# Side-chain edits to a minibinder for a Shewanella DUF2057 protein

A phenylalanine lay at the center of the binding site on the target, a DUF2057 family protein from Shewanella. Its strand formed part of a surface bordered by loops and by a helix bearing several hydrophobic side chains. The binder was a 75-residue minibinder that approached this surface with two helices. The structures were modeled, not measured, so every effect on binding described here is a prediction.

Target sequence: MKAQHIVLYSILLLMASQVQGASLSVGDNLKIESINGQRVNAQEVELKEGIHMVALKFSDFYVINAEDSGWVRSEPLFTRVQIEQGEAVMLQTHPLHSEEEAQEFLEDPVVNLVSNKRADGRQMLMNQSQIVTHLLQGK

Starting binder sequence: QNLKEEIKKQILEFYINYMKKIEELEQRKEEIEEEEEEDDEEIEKLEEEIEILKKQMNQQFVKLLQILLDLEDLQ

Modelled complex:
């Protein structure tokens, strides 16, 4: 048996044995910017089970009246998401009806975690400066 | 353990260095915006440079943070 055939067969086994992917998706006012340090810029990704570092971006448009409207956008927001085998997880904000509500959300961003396998939860997000502060405190 | 602390130091030094540069450019932009005859072209160039620095910082920050988290998972 040639080594080339063993390598090819091993590659096929790895692909066939890959665990049915979990998925992570986000609400319409969010975008997945990166997963585990790799840029994806998507509304939904397939992931393996495990803990993932997720960077999100918030962006939404608010219209108060014909003369007052604008975008609210965030810096990258980071969180660690634990995903189980075959789980579909969605991260979404609570309803935000005004620019003021969106700005308040961004001061202490917490999203809802919705799952097809476990009870819904809450997921805290941190921006870069909050993470740096956390690291300085030895955490 | 020593490797984790070194990566934490790299993240902190890197972030501080980028934020210093960004703050200097934002200060320069604010000074120009307060001039009676604003130089809109210079303001636009500073805004572009700030956005480039922020993008570079974000990309590198994410990579370094992932390395740190991978090391924590091994322990």

At the start, binder helix 1 rested against the target helix, while helix 2 ran across the strands from target P76 to R80. Each step edited the working design, the best binder up to that point, and was compared with it.

## Helix 2 over the strands

In step 1, Q66->N scored below the starting design. Binder Q66, in helix 2, had lain against the target's loop residues N36 and G37 and strand residue M53. Asparagine keeps the amide but is one carbon shorter. The variant could not be placed reliably on the target, so no new contacts were available to explain the loss.

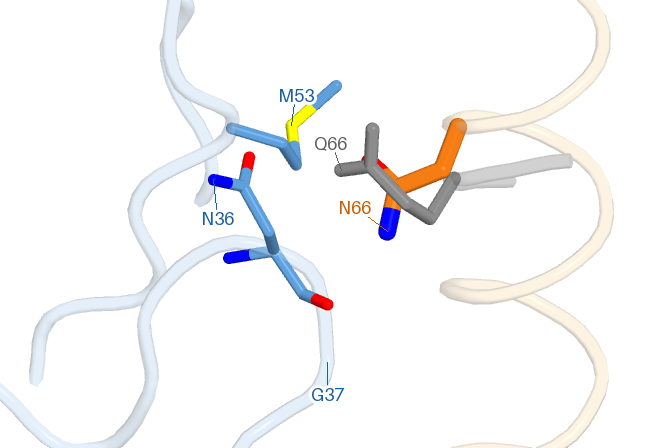
The binder edit Q66->N near target N36, G37 and M53, with the old side chain gray, the new one orange and target residues blue. Dashes in these pictures mark polar contacts in a single prediction; a bond that most other predictions lack is treated as absent in the text.

Step 2, L69->W, was predicted to boost binding greatly and became the working design. The leucine, late in helix 2, had touched target M53 and R80. Tryptophan kept both and reached F78 and T79, suggesting that its broad ring covered strand surface that leucine had left open. Elsewhere, binder K8 met target L135 and binder D73 met I51, while binder N58 and V62 drew away from P76 and G37, respectively.

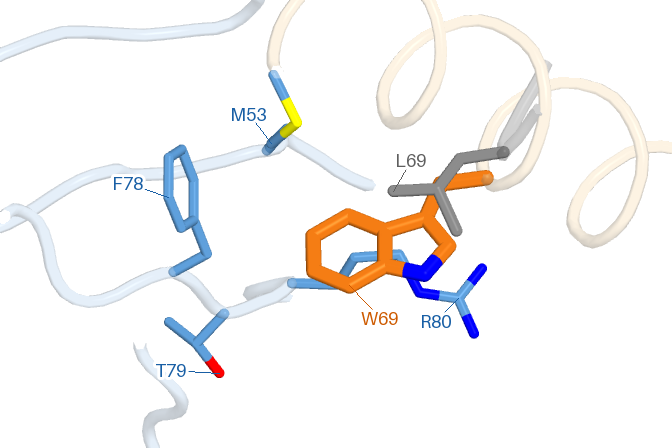
L69->W beside target M53, F78, T79 and R80.

## Facing the target helix

F61->I, in step 3, scored far below the working design. Binder F61, in helix 2, had nestled against Q128, I131 and V132 of the target helix, and the isoleucine variant had no dependable docked position. Since isoleucine is also hydrophobic, the size or flat shape of the ring probably mattered.

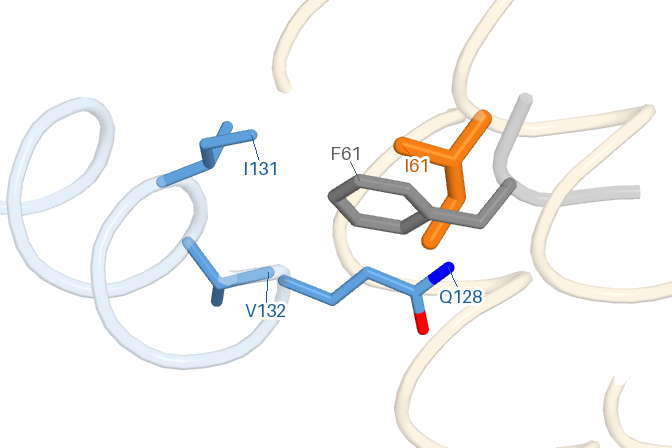
F61->I with target Q128, I131 and V132.

The L12->I edit of step 4 was expected to help and was carried forward. Both side chains, projecting from helix 1, contacted target V132, L135 and L136. Isoleucine branches closer to the backbone and may have fitted this nonpolar patch more snugly, although the unchanged partners did not reveal the cause.

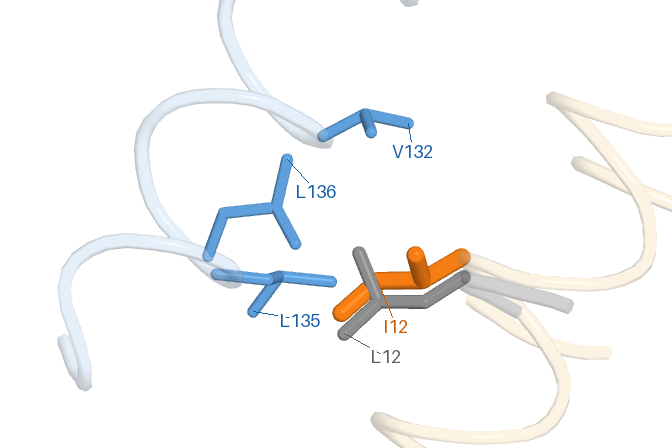
L12->I against target V132, L135 and L136.

## Polar positions along helix 2

Step 5 made the edit E41->A, which scored level with the working design and was not retained. Neither glutamate nor alanine at this binder position had a persistent contact with the target, consistent with the charge being dispensable.

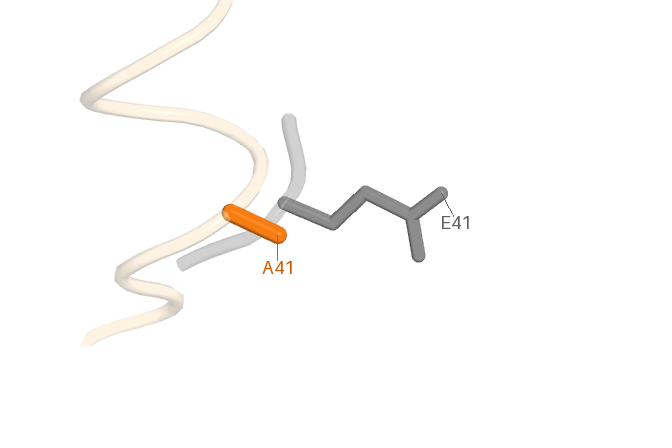
E41->A, with no target residue near enough to be drawn.

N58->D, in step 6, left predicted binding about the same and was set aside. The binder's aspartate preserved the asparagine's hydrogen bond to target Q128 but brought a negative charge near target E75. Binder F61 also gained contact with F78, and binder V62 with G37. Any repulsion was evidently small or offset.

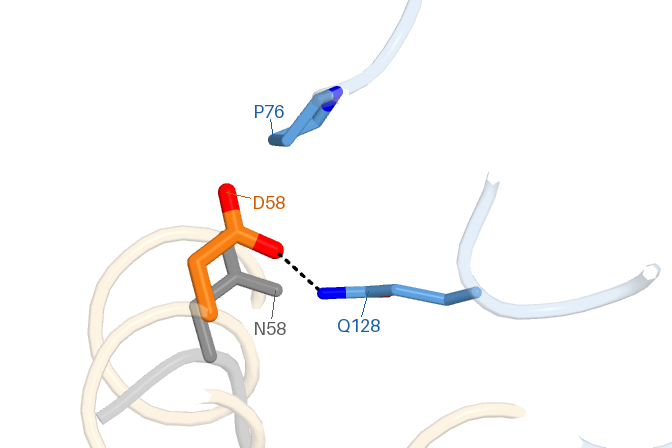
N58->D near target P76 and Q128.

Step 7 applied Q66->N to the updated design, where it was expected to hurt. The glutamine had rested on target N36 and M53; asparagine stayed on M53 and hydrogen-bonded to the N36 backbone. Binder F61 and V62 picked up F78 and G37, respectively, but binder L68 lost target L135. The new bond apparently did not compensate for the altered packing, and Q66 stayed.

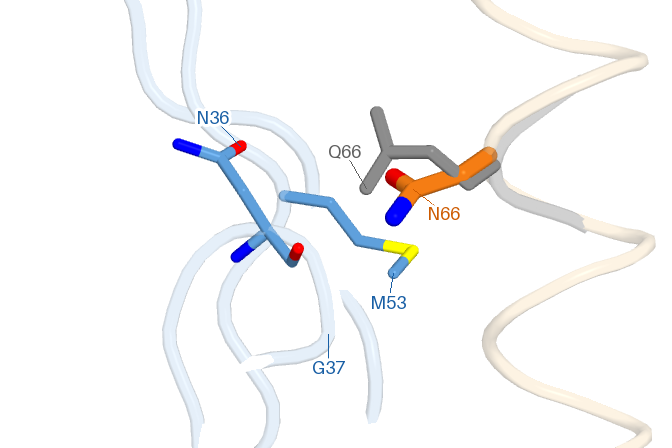
Q66->N beside target N36, G37 and M53.

With E72->Q in step 8, the design scored about the same, and the edit was not adopted. Binder E72 had formed a salt bridge with target R80, which the neutral glutamine only grazed. That bridge seemed to add little, perhaps because binder D73 also paired with R80.

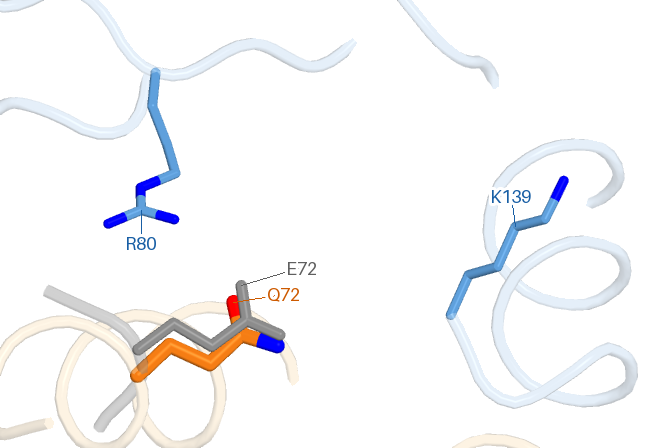
E72->Q with target R80 and K139.

## Hydrophobic contacts from both helices

The paired edits I11->M/I12->F of step 9 were predicted to diminish binding sharply and were dropped. In helix 1, methionine kept the contact of I11 with target L135. Phenylalanine at position 12 still touched V132 and L136 but lost L135, while binder F61 gained F78. A bulky ring may have sat poorly between the helices, but the effects of the two edits could not be separated.

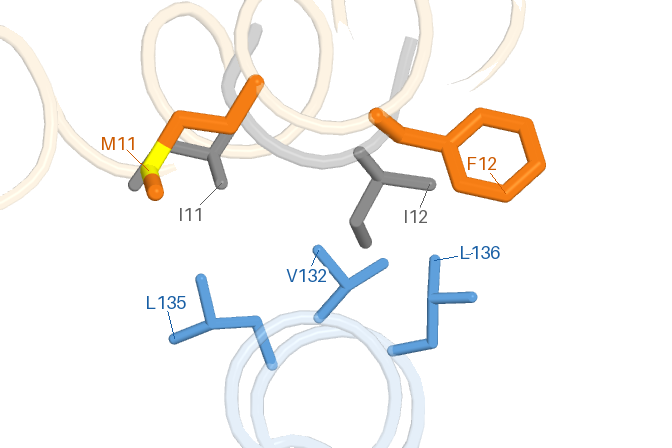
I11->M/I12->F facing target V132, L135 and L136.

In step 10, F61->R was expected to hurt severely. The phenylalanine's packing against target Q128, I131 and V132 gave way to a complex too uncertain to interpret. A flexible, charged side chain was probably a poor substitute for a ring on this largely nonpolar surface.

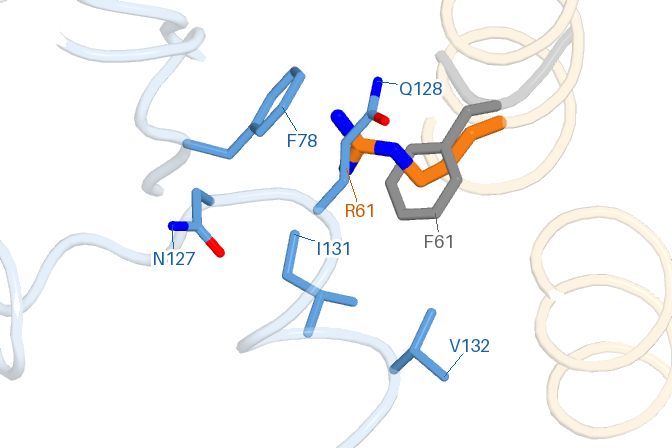
F61->R, laid onto the earlier design's pose, with target F78, N127, Q128, I131 and V132.

F61->W, in step 11, scored on a par with the working design, which kept its phenylalanine. Tryptophan retained target Q128 and I131 and exchanged V132 for F78, while binder W69 gained I131. Taken with the isoleucine and arginine results, this suggested that the position needed a large aromatic face but tolerated some variation in its outline.

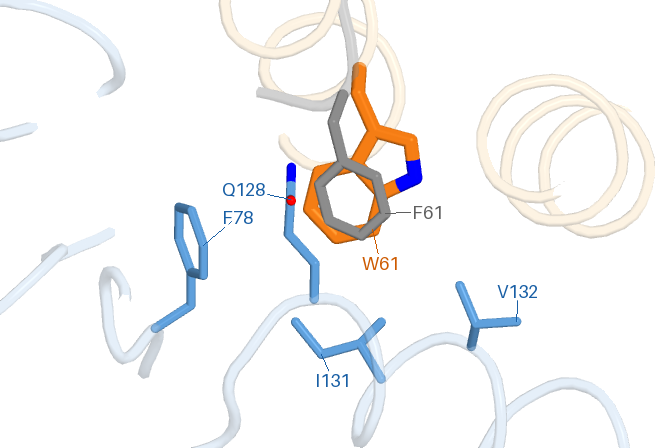
F61->W among target F78, Q128, I131 and V132.

Step 12 combined N58->Q/W69->S and scored below the working design. Binder Q58 traded the hydrogen bond to target Q128 for one to E75 and touched P76. Serine at position 69 formed hydrogen bonds with R80, including a backbone bond, but gave up the tryptophan's packing across M53, F78, T79 and R80. Binder F61 gained F78, Q66 bonded to the G37 backbone, and L68 lost L135. Removal of the ring was a plausible cause given step 2, though this pair did not isolate it.

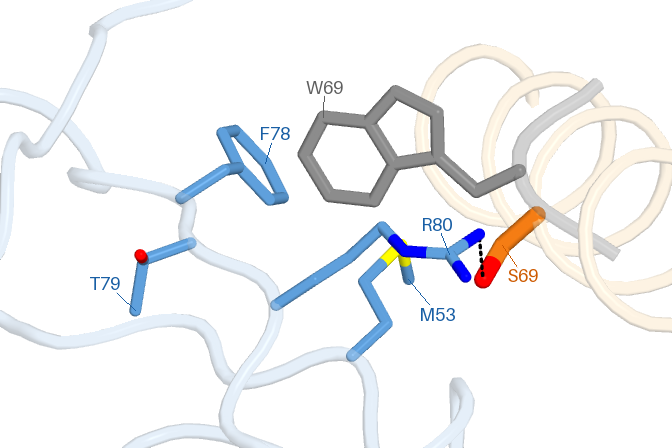
The W69->S edit with target M53, F78, T79 and R80.

K8->H, in step 13, was predicted to diminish binding and was discarded. Both residues, early in helix 1, touched target L135, but with histidine the contact between binder L68 and L135 disappeared. The long, flexible stem of lysine may have accommodated the neighboring packing better than a rigid ring.

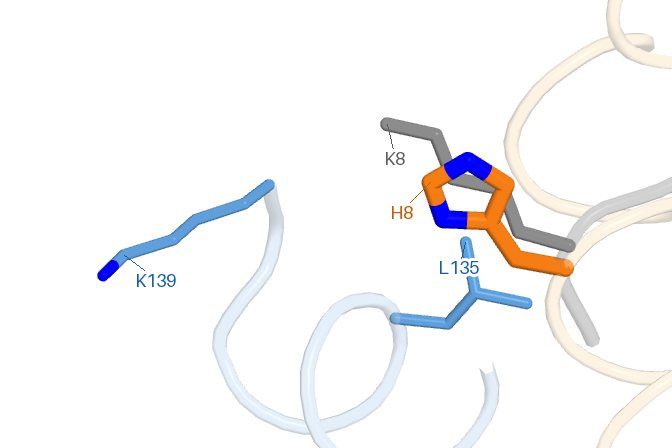
K8->H near target L135 and K139.

## Helix 2 between the loops and the target helix

M57->R/V62->T, in step 14, scored above the working design and replaced it. Binder M57 had only brushed target Q128, whereas arginine hydrogen-bonded to it and formed a salt bridge with E75. Threonine, similar in shape to valine, kept the contact of position 62 with F78. Binder N58 also regained P76, and F61 regained F78. The new charge pair offered a reasonable explanation, but neither edit was tested alone.

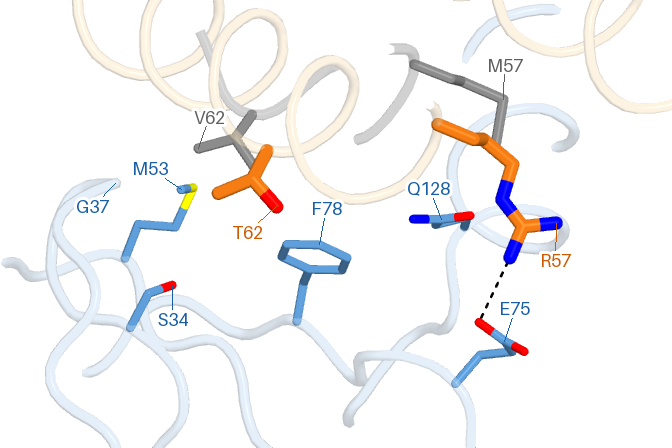
M57->R/V62->T with target S34, G37, M53, E75, F78 and Q128.

In step 15, F61->N/T62->E was expected to hurt, and neither edit was kept. Of the phenylalanine's target partners, F78, Q128, I131 and V132, asparagine retained only Q128. Glutamate at binder position 62 stayed on F78, reached M53 and hydrogen-bonded to S34. Binder D73 gained I51, while N58 lost P76. The added contacts probably could not make up for the missing ring, although the glutamate may have carried its own cost.

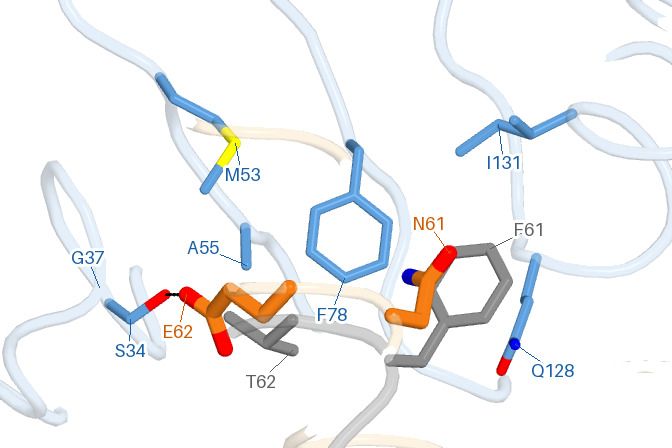
F61->N/T62->E with target S34, G37, M53, A55, F78, Q128 and I131.

The single edit F61->H of step 16 scored below the working design. Histidine held on to target F78, Q128 and I131 but no longer reached V132. Tryptophan had also missed V132 without penalty, so the smaller size and greater polarity of the histidine ring were the likelier reasons.

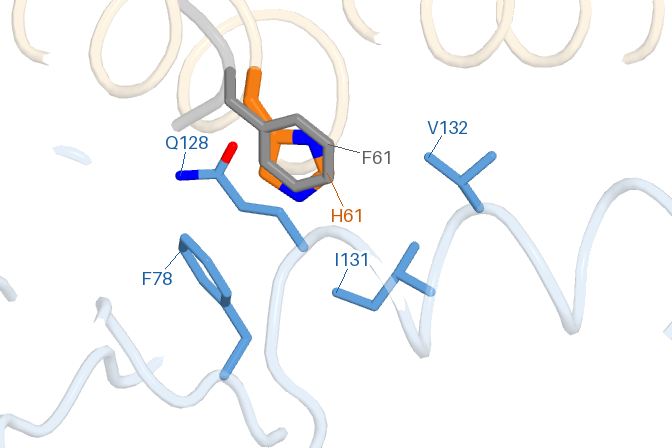
F61->H beside target F78, Q128, I131 and V132.

Step 17 returned to N58->D, now next to binder R57, and predicted binding was essentially unchanged. Like asparagine, aspartate lay against target P76 and hydrogen-bonded to Q128. Either short polar side chain appeared adequate, and N58 remained.

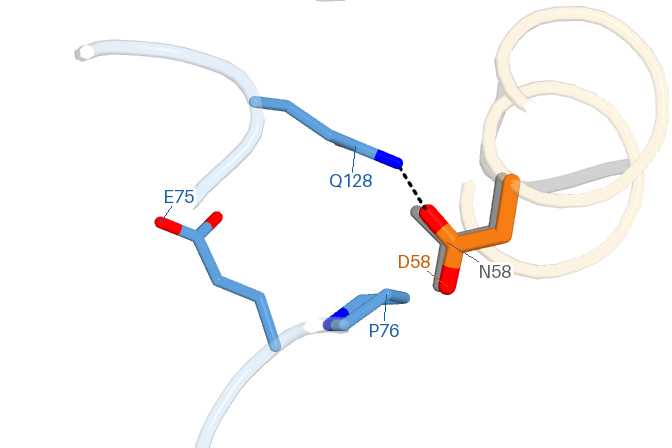
N58->D with target E75, P76 and Q128.

N58->D/Q66->N, in step 18, scored about even with the working design and was not taken up. Binder D58 preserved the contacts with target P76 and Q128. N66 kept the glutamine's packing on N36 and M53, added G37 and bonded to the N36 backbone. The earlier cost of Q66->N was absent here, suggesting that it depended on the surrounding binder residues.

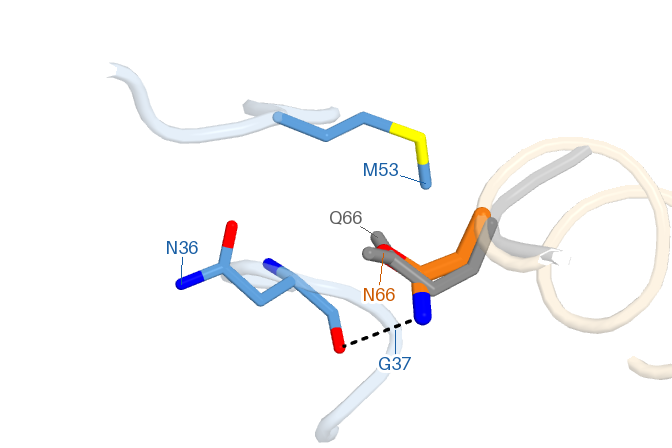
The Q66->N edit near target N36, G37 and M53.

## The resulting interface

The best design was the one from step 14, carrying L12->I/M57->R/V62->T/L69->W. It scored far above the starting design, and its interface was modeled with confidence.

Final binder sequence: QNLKEEIKKQIIEFYINYMKKIEELEQRKEEIEEEEEEDDEEIEKLEEEIEILKKQRNQQFTKLLQILWDLEDLQ

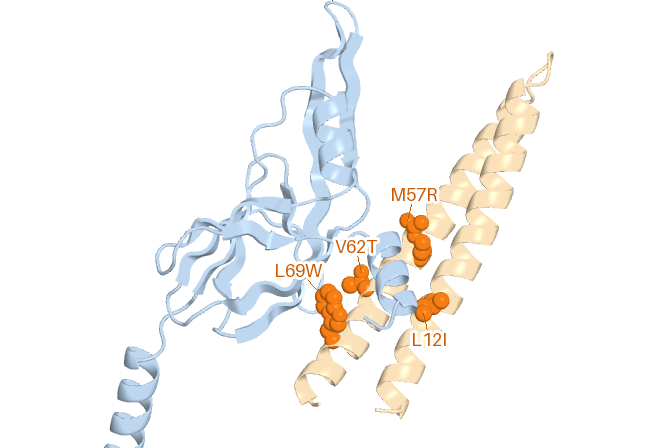
The final complex, with the target pale blue, the binder pale orange and side chains that differ from the start as orange spheres.

The predictions favored two large aromatic side chains on binder helix 2. Tryptophan at position 69 covered target M53, F78, T79 and R80. Phenylalanine at position 61 bridged F78 and the target helix, and tryptophan served about equally well there. Binder L65 and L68, which were never edited, extended this hydrophobic face. On helix 1, the models preferred isoleucine to leucine at position 12 and lysine to histidine at position 8, with I11 and Y15 completing the contact with the target helix.

At the polar rim, the predictions favored R57, facing target E75 and Q128, in combination with T62 on F78. Position 58 accepted asparagine or aspartate, glutamine was the more dependable choice at 66, and the charge at 72 appeared optional. The models argued against isoleucine, arginine or histidine at position 61, and against the bulkier M11/F12 pair. They also disfavored both paired edits that replaced an aromatic ring with a small polar side chain, even though new hydrogen bonds formed.